A methionine on a strand of the carbonic anhydrase from Candidatus Thorarchaeota sits where two parts of an 86-residue minibinder meet. In the starting design, the binder's fourth strand pairs with the target's backbone, its helix lies alongside, and side chains from both gather around that methionine.

Target sequence: MAYVSPQATIMGEVDILAGASIWPGAVIRGDQASVRIGENTCVQDSVVIHAHNENNPAIIGNDVIISTATAIHGVYVGDSVYIGEGCVVFDGATLGEGVSLAPGSIVPPNIVIPPRTQNSGAPAAQIREISREEIEKHTIRVETITQTFMKLKRWQHST

Starting binder: SLARERRSDRYTVHVELEPSDDPDAFSFRVSIYPPGLSPRSGAGVLPLHSGRIRIRTLPDEELDELFEALLPNAERVAEIALARRQ

A model of the two together, with the target as the first chain:
């Protein structure tokens, strides 16, 4: 089941795929262009996804981690991407599969970040390549984060 | 049981389960109406805002839990929609 926090705000045309979790305070606005959240993707606390431009929907792949307080516009995010806390990803940007953004990174409009690269800074720049082993660990991290979140929800209901 | 509403002096929110061509997904229509109006008022009432939230669930997921999450969500959407019109 996709998990949607009662404290999240989801507006407009939004597709939430199986296993995705929308955490407290997250805002997903698909009222100008649609938003799609891929399977098992974690949209953590206070993340804002807002597709401002009707020509640029937000398309978020599978097994993505979008960490707390990140702002995402109408962008394409490939599978297995990690986006650190407090990032900003502007309209028209593309994050290739397996990309990692360090906390506080800013991706300018229309920039394409190549797959399996680690990036940092404002503007974001590649600092290294990401190995296959790191991608495998990312998949496990997604599962761990999701399981931990579900246990906390269940524990809250039982107390 | 296929739709739920909440009303205030500023709006009516209406959340309705729509038919889905995907057996593993629930498709919800979230609509915001002026106070005292809803689809049940008859005669072509148009919403101030309408959007579709499609949620893919695992088999056996309870529909009532989805409605419980979406009603407070719809109230927050109503506040945004009203603010945009002023």
């Amino acid at each position: 089941m996709a998990y949607v926090s009662p404290q999240a705000t989801i507006m407009g045309e939004v597709d939430i795929l199986a296993g995705a979790s929308i955490w407290p305070g997250a805002v997903i606005r698909g009222d100008q262009a649609s938003v799609r959240i891929g399977e098992n993707t974690c949209v953590q606390d206070s993340v804002v996804i807002h597709a401002h431009n009707e020509n640029n929907p937000a398309i978020i792949g599978n097994d993505v981690i979008i960490s707390t307080a990140t702002a995402i516009h109408g962008v394409y995010v490939g599978d297995s991407v990690y986006i650190g806390e407090g990032c900003v990803v502007f309209d028209g940007a593309t994050l290739g599969e397996g990309v990692s953004l360090a906390p506080g990174s800013i991706v300018p409009p229309n920039i394409v970040i190549p797959p399996r690269t680690q990036n940092s800074g404002a503007p974001a720049a590649q600092i290294r390549e990401i190995s296959r082993e790191e991608i495998e660990k990312h998949t496990i991290r997604v599962e761990t984060i999701t399981q931990t979140f579900m246990k906390l929800k269940r524990w809250q209901h039982s107390t | 049981s296929l739709a739920r509403e909440r009303r205030s002096d500023r709006y009516t929110v209406h959340v309705e389960l729509e038919p889905s061509d995907d057996p593993d997904a629930f498709s919800f229509r979230v609509s915001i109406y002026p106070p005292g109006l809803s689809p049940r008022s008859g005669a072509g009432v148009l919403p101030l805002h309408s959007g579709r939230i499609r949620i893919r669930t695992l088999p056996d997921e309870e529909l009532d839990e989805l409605f419980e999450a979406l009603l407070p969500n719809a109230e927050r959407v109503a506040e945004i929609a009203l603010a945009r019109r002023q």

All structures and outcomes here are model predictions, and none comes from an experiment. Each variant is compared with the template, the best design up to that point. Residues belong to the binder unless marked as the target's.

On the strand, R54 forms backbone hydrogen bonds with target V14 and I16 and rests against target D15. On the helix, I80 touches that methionine, target M11. Would swapping the template for R54A/I80M improve predicted binding?

Prediction: No, a setback. The variant cannot be placed reliably on the target. Alanine may give up useful contact with target D15, but either change could be responsible.

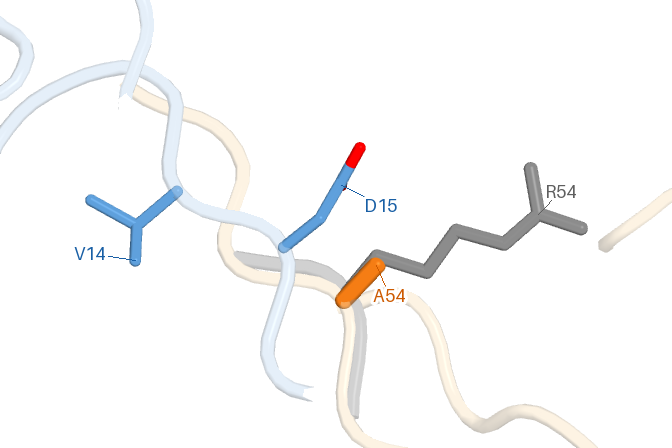
R54A beside target V14 and D15, with the old side chain in gray, the new one in orange and target residues in blue. Each close-up shows one of several predicted models, with close polar atoms joined by dashes; a bond that most other predictions lack is treated as absent in the text.

H49 reaches target M11 from the strand, while N73 on the helix lies against target T9 and I10 and hydrogen-bonds to the latter's backbone. Statement: H49W/N73I would impair modelled recognition of the target. True?

Prediction: True, recognition would be severely impaired. No dependable arrangement emerges. Isoleucine cannot make the side-chain hydrogen bond, and tryptophan may crowd target M11.

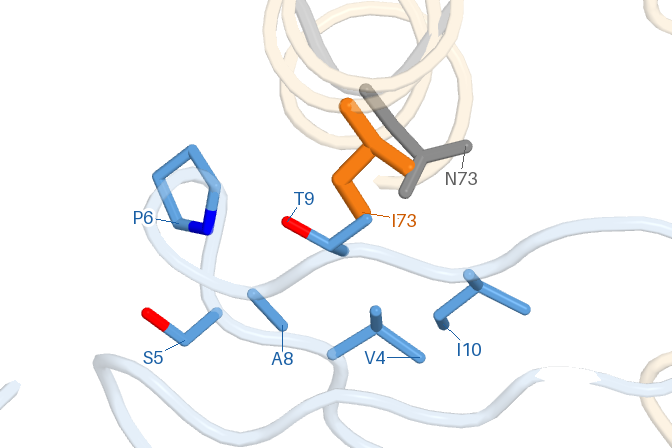
N73I with target V4, S5, P6, A8, T9 and I10.

Strand residue I55 only grazes target A2, V4 and I16, and helix residue E61 contacts target M1. Suppose I55F/E61M were present. Would the design be expected to bind more poorly?

Prediction: No, about as well as before, and the template stays. F55 settles against target V4 and I16, and D60 takes over at target M1 as M61 disengages. R54 no longer rests on target D15, nor R56 on target A18, so gains and losses may cancel.

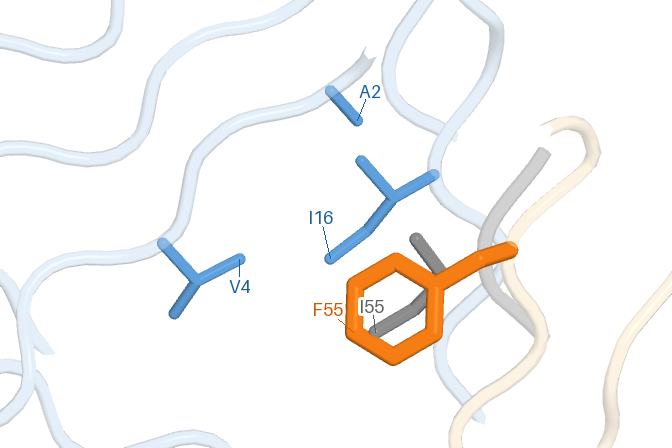
I55F among target A2, V4 and I16.

G51 on the strand brushes target G12 and E13. R84 on the helix forms a salt bridge with target D31 but lies near the positive target R29. Is G51N/R84F a gain, a loss or neutral for predicted binding?

Prediction: A large loss. The binder's position becomes uncertain. Asparagine may need room that glycine does not, and phenylalanine cannot form a salt bridge.

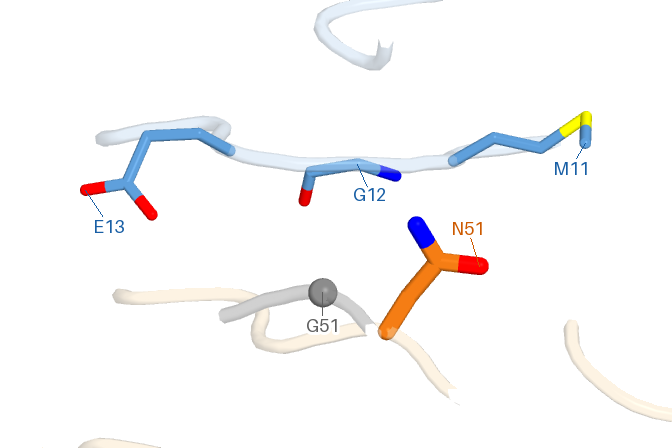
G51N next to target M11, G12 and E13.

L58, in the loop after the strand, leans on target M1, and I80 meets target M11. If we swap in L58M/I80S, does the modelled binder hold onto the target any differently?

Prediction: Yes, it loses much of its hold, leaving no trustworthy contacts to inspect. Small, polar serine is probably a poor partner for target M11, though the loop change may also contribute.

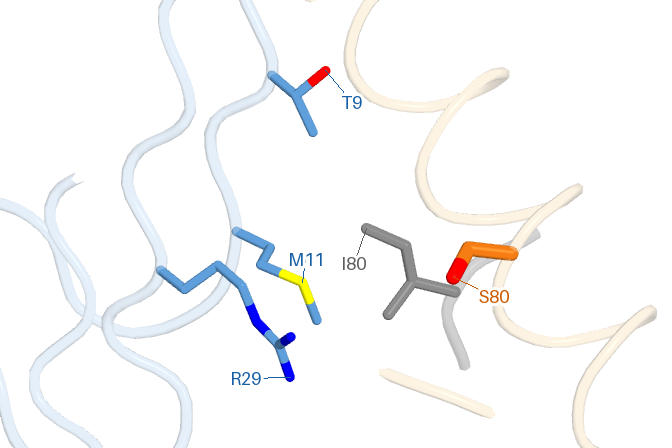
I80S with target T9, M11 and R29.

R54 pairs with the backbone of target V14 and I16 and lies against target D15, while I80 flanks target M11. Would replacing the template with R54Y/I80Q improve computed binding?

Prediction: No, a setback. The model finds no convincing fit. Tyrosine removes a positive charge beside an acidic residue, and glutamine brings a polar group to a nonpolar contact, so either could be costly.

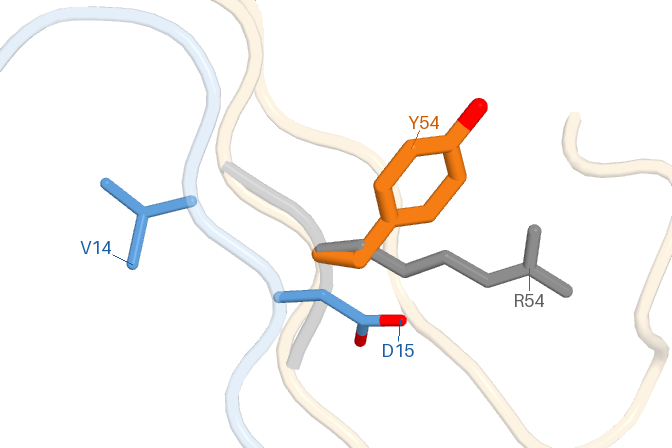
R54Y beside target V14 and D15.

H49 sits against target M11, and loop residue T57 makes only faint contact with target M1. Statement: H49D/T57V would impair predicted recognition. True?

Prediction: True, recognition would be impaired. The complex is too uncertain to show why. A charged aspartate may suit the methionine less well than a histidine ring does, but its effect cannot be separated from that of T57V.

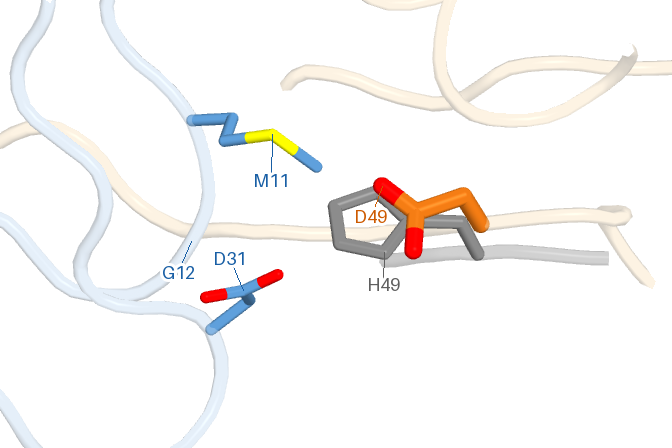
H49D near target M11, G12 and D31.

At the end of the strand, R56 shares backbone hydrogen bonding with target I16 and touches target L17 and A18. Suppose R56F were present. Would this become a poorer binder in the model?

Prediction: No, a far better one, and it becomes the template. F56 keeps the backbone pairing and lies against target D15 and L17. I55 now engages target I16, and E62 reaches target M1. The aromatic ring probably covers the nonpolar target L17 better than flexible, charged arginine does.

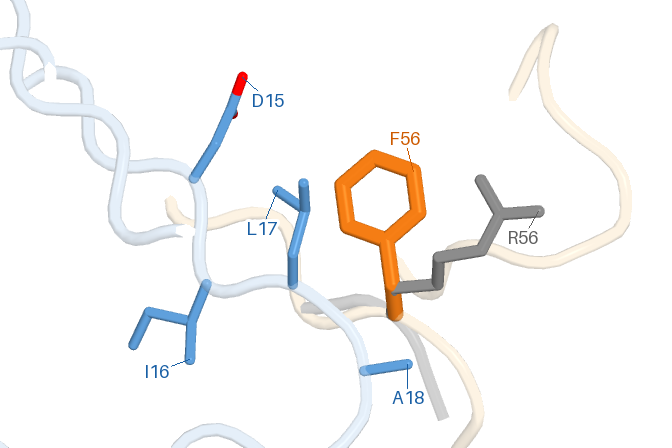
R56F with target D15, I16, L17 and A18.

I53 on the strand contacts target I10. R76 on the helix hydrogen-bonds to target T9 and the backbone of target P6 and A8, and runs along target Q7 and T9. Is I53P/R76P a gain, a loss or neutral for expected binding?

Prediction: A large loss, with no credible placement. Proline lacks a backbone amide hydrogen and tends to disrupt both strands and helices. It also cannot replace arginine's side-chain hydrogen bonds, so fold and interface may both suffer.

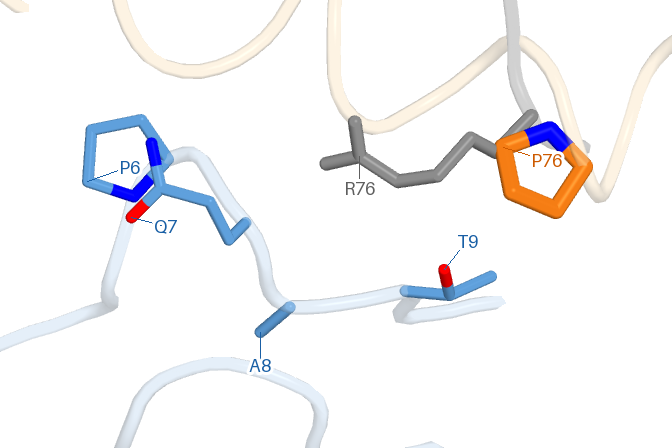
R76P, overlaid on the template's pose, with target P6, Q7, A8 and T9.

I53 touches target I10, while F56 covers target D15 and L17 and pairs with the backbone of target I16. If we swap in I53L/F56L, does the predicted hold on the target change?

Prediction: Yes, it weakens sharply. The binder has no well-defined position. Both replacements are nonpolar, which suggests that shape or size matters at one or both sites.

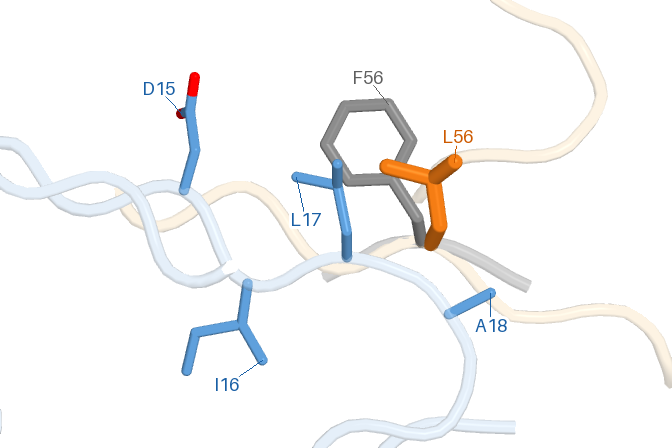
F56L alongside target D15, I16, L17 and A18.

In this template, R54 has a salt bridge to target D15 as well as its backbone pairing, and I53 meets target I10. Would trading the template for I53L/R54M improve modelled binding?

Prediction: No, a setback. L53 contacts target I10, V14 and I16. M54 keeps the pairing and still touches target D15, but the salt bridge passes to R52. I55 slips from target I16, and N73 no longer nestles against target I10. The lost charge or these shifts may explain the result. Because I53L also appears in the previous variant, F56L probably contributes to the steeper fall there.

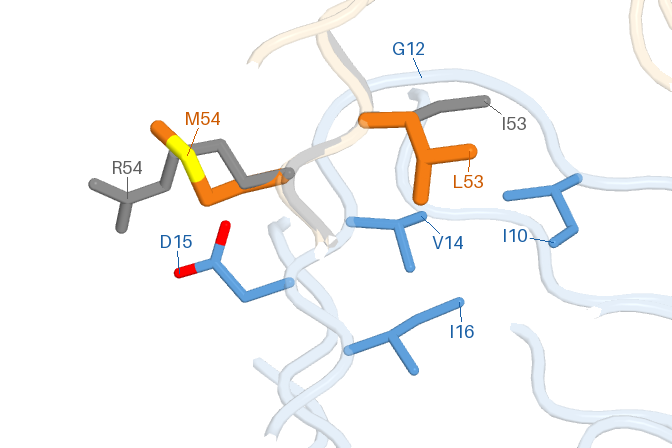
I53L/R54M with target I10, G12, V14, D15 and I16.

V77 on the helix presses against target M11. Statement: V77L would impair computed recognition of the target. True?

Prediction: True, and by a wide margin. This change alone leaves the model unable to seat the binder with confidence. The space beside target M11 probably fits compact valine but not the longer leucine.

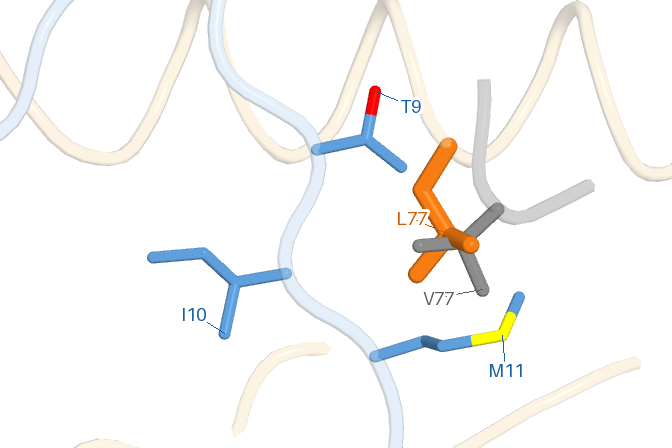
V77L beside target T9, I10 and M11.

N73 touches target T9 and I10 and hydrogen-bonds to the latter's backbone. R84 bridges to target D31, close to the like-charged target R29. Suppose N73S/R84E were present. Would predicted binding be poorer?

Prediction: No, better, and both changes enter the template. The smaller S73 retains the hydrogen bond. E84 forms a salt bridge with target R29, though it now shares a charge with nearby target D31. Elsewhere, E65 bridges to target K153 and A69 meets target V4. The helix may sit more snugly, but neither change can be credited alone.

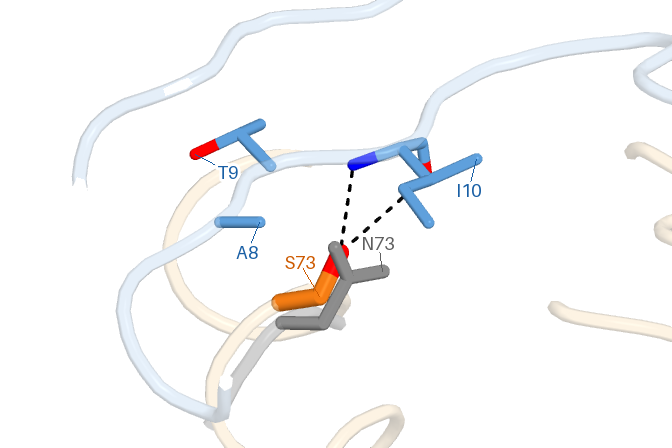
N73S with target A8, T9 and I10.

In the current template, neither L58 in the loop nor A81 on the helix keeps consistent contact with the target. Is L58V/A81V a gain, a loss or neutral for modelled binding?

Prediction: A gain, and both changes are carried forward. V58 skims target M1 and A2, and V81 just reaches target M11. F56 regains contact with target D15, and T57 meets target A18. The valines' own light contacts explain little, so the benefit may be indirect.

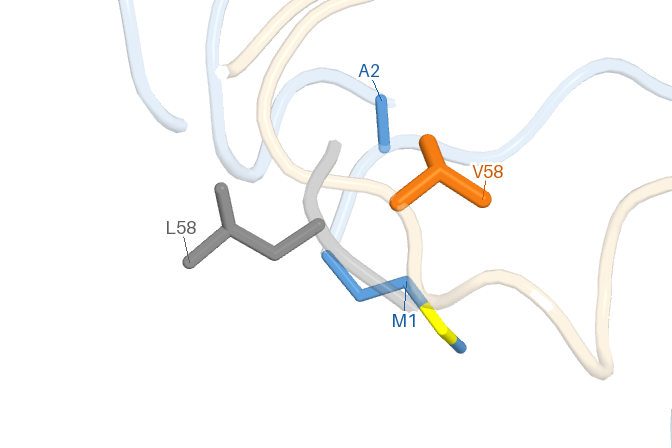
L58V near target M1 and A2.

R54 pairs with the target backbone and bridges to target D15, with the positive target R36 nearby. V58 lightly touches target M1 and A2. If we swap in R54W/V58M, is the binder expected to hold on any differently?

Prediction: Yes, it loses hold. W54 preserves the pairing and touches target D15, but without the salt bridge. M58 contacts target M1 as P59 lets go of it, F56 shifts from target D15 to target A18, and T57 leaves that alanine. These losses may outweigh any relief from repulsion by target R36.

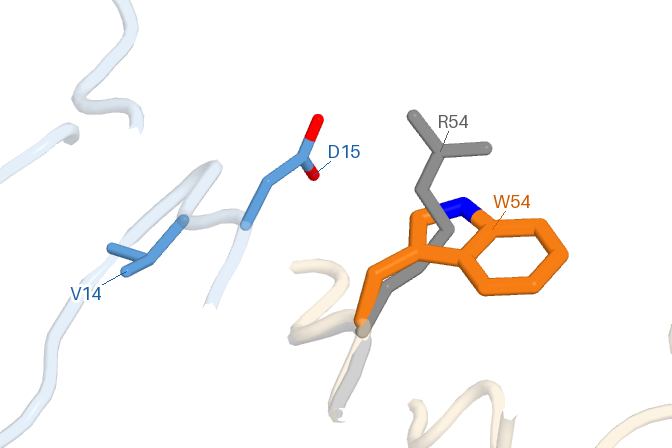
R54W beside target V14 and D15.

The best design overall is R56F/L58V/N73S/A81V/R84E, which is predicted to bind far better than the start.

Final binder: SLARERRSDRYTVHVELEPSDDPDAFSFRVSIYPPGLSPRSGAGVLPLHSGRIRIFTVPDEELDELFEALLPSAERVAEIVLAERQ

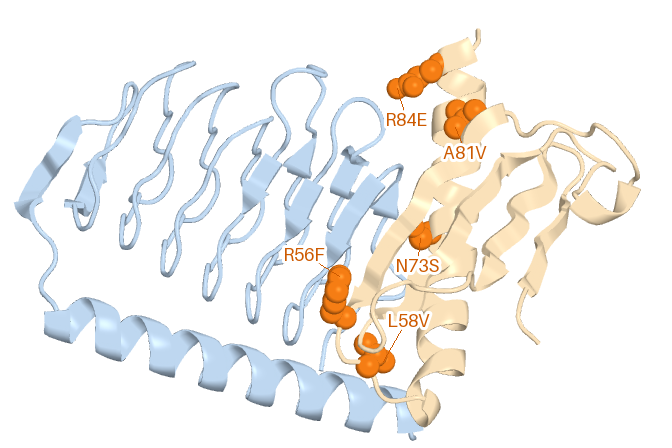
The whole final complex, with the target in pale blue, the binder in pale orange and side chains that differ from the start as orange spheres.

Against this target, the predictions favor a strand whose backbone at positions 52, 54 and 56 pairs with target G12, V14 and I16. The clearest side-chain preference on that strand is phenylalanine at 56, against target L17. Isoleucine at 53, touching target I10, and arginine at 54, bridging to target D15, also appear worth keeping, although their replacements are only seen alongside other changes.

Around target M11, the predictions favor histidine at 49, compact valine at 77 and nonpolar isoleucine at 80. The helix also supplies hydrogen bonds, from arginine at 76 to target P6, A8 and T9, and from a small polar residue at 73 to target I10. Serine at 73 and glutamate at 84 are favored as a pair, as are valines at 58 and 81.

The predictions argue against lengthening V77 to leucine. With less certainty, because the changes come in pairs, they also discourage proline in the strand or helix, a larger residue at G51, polar residues at 80 and loss of the positive charge at 54.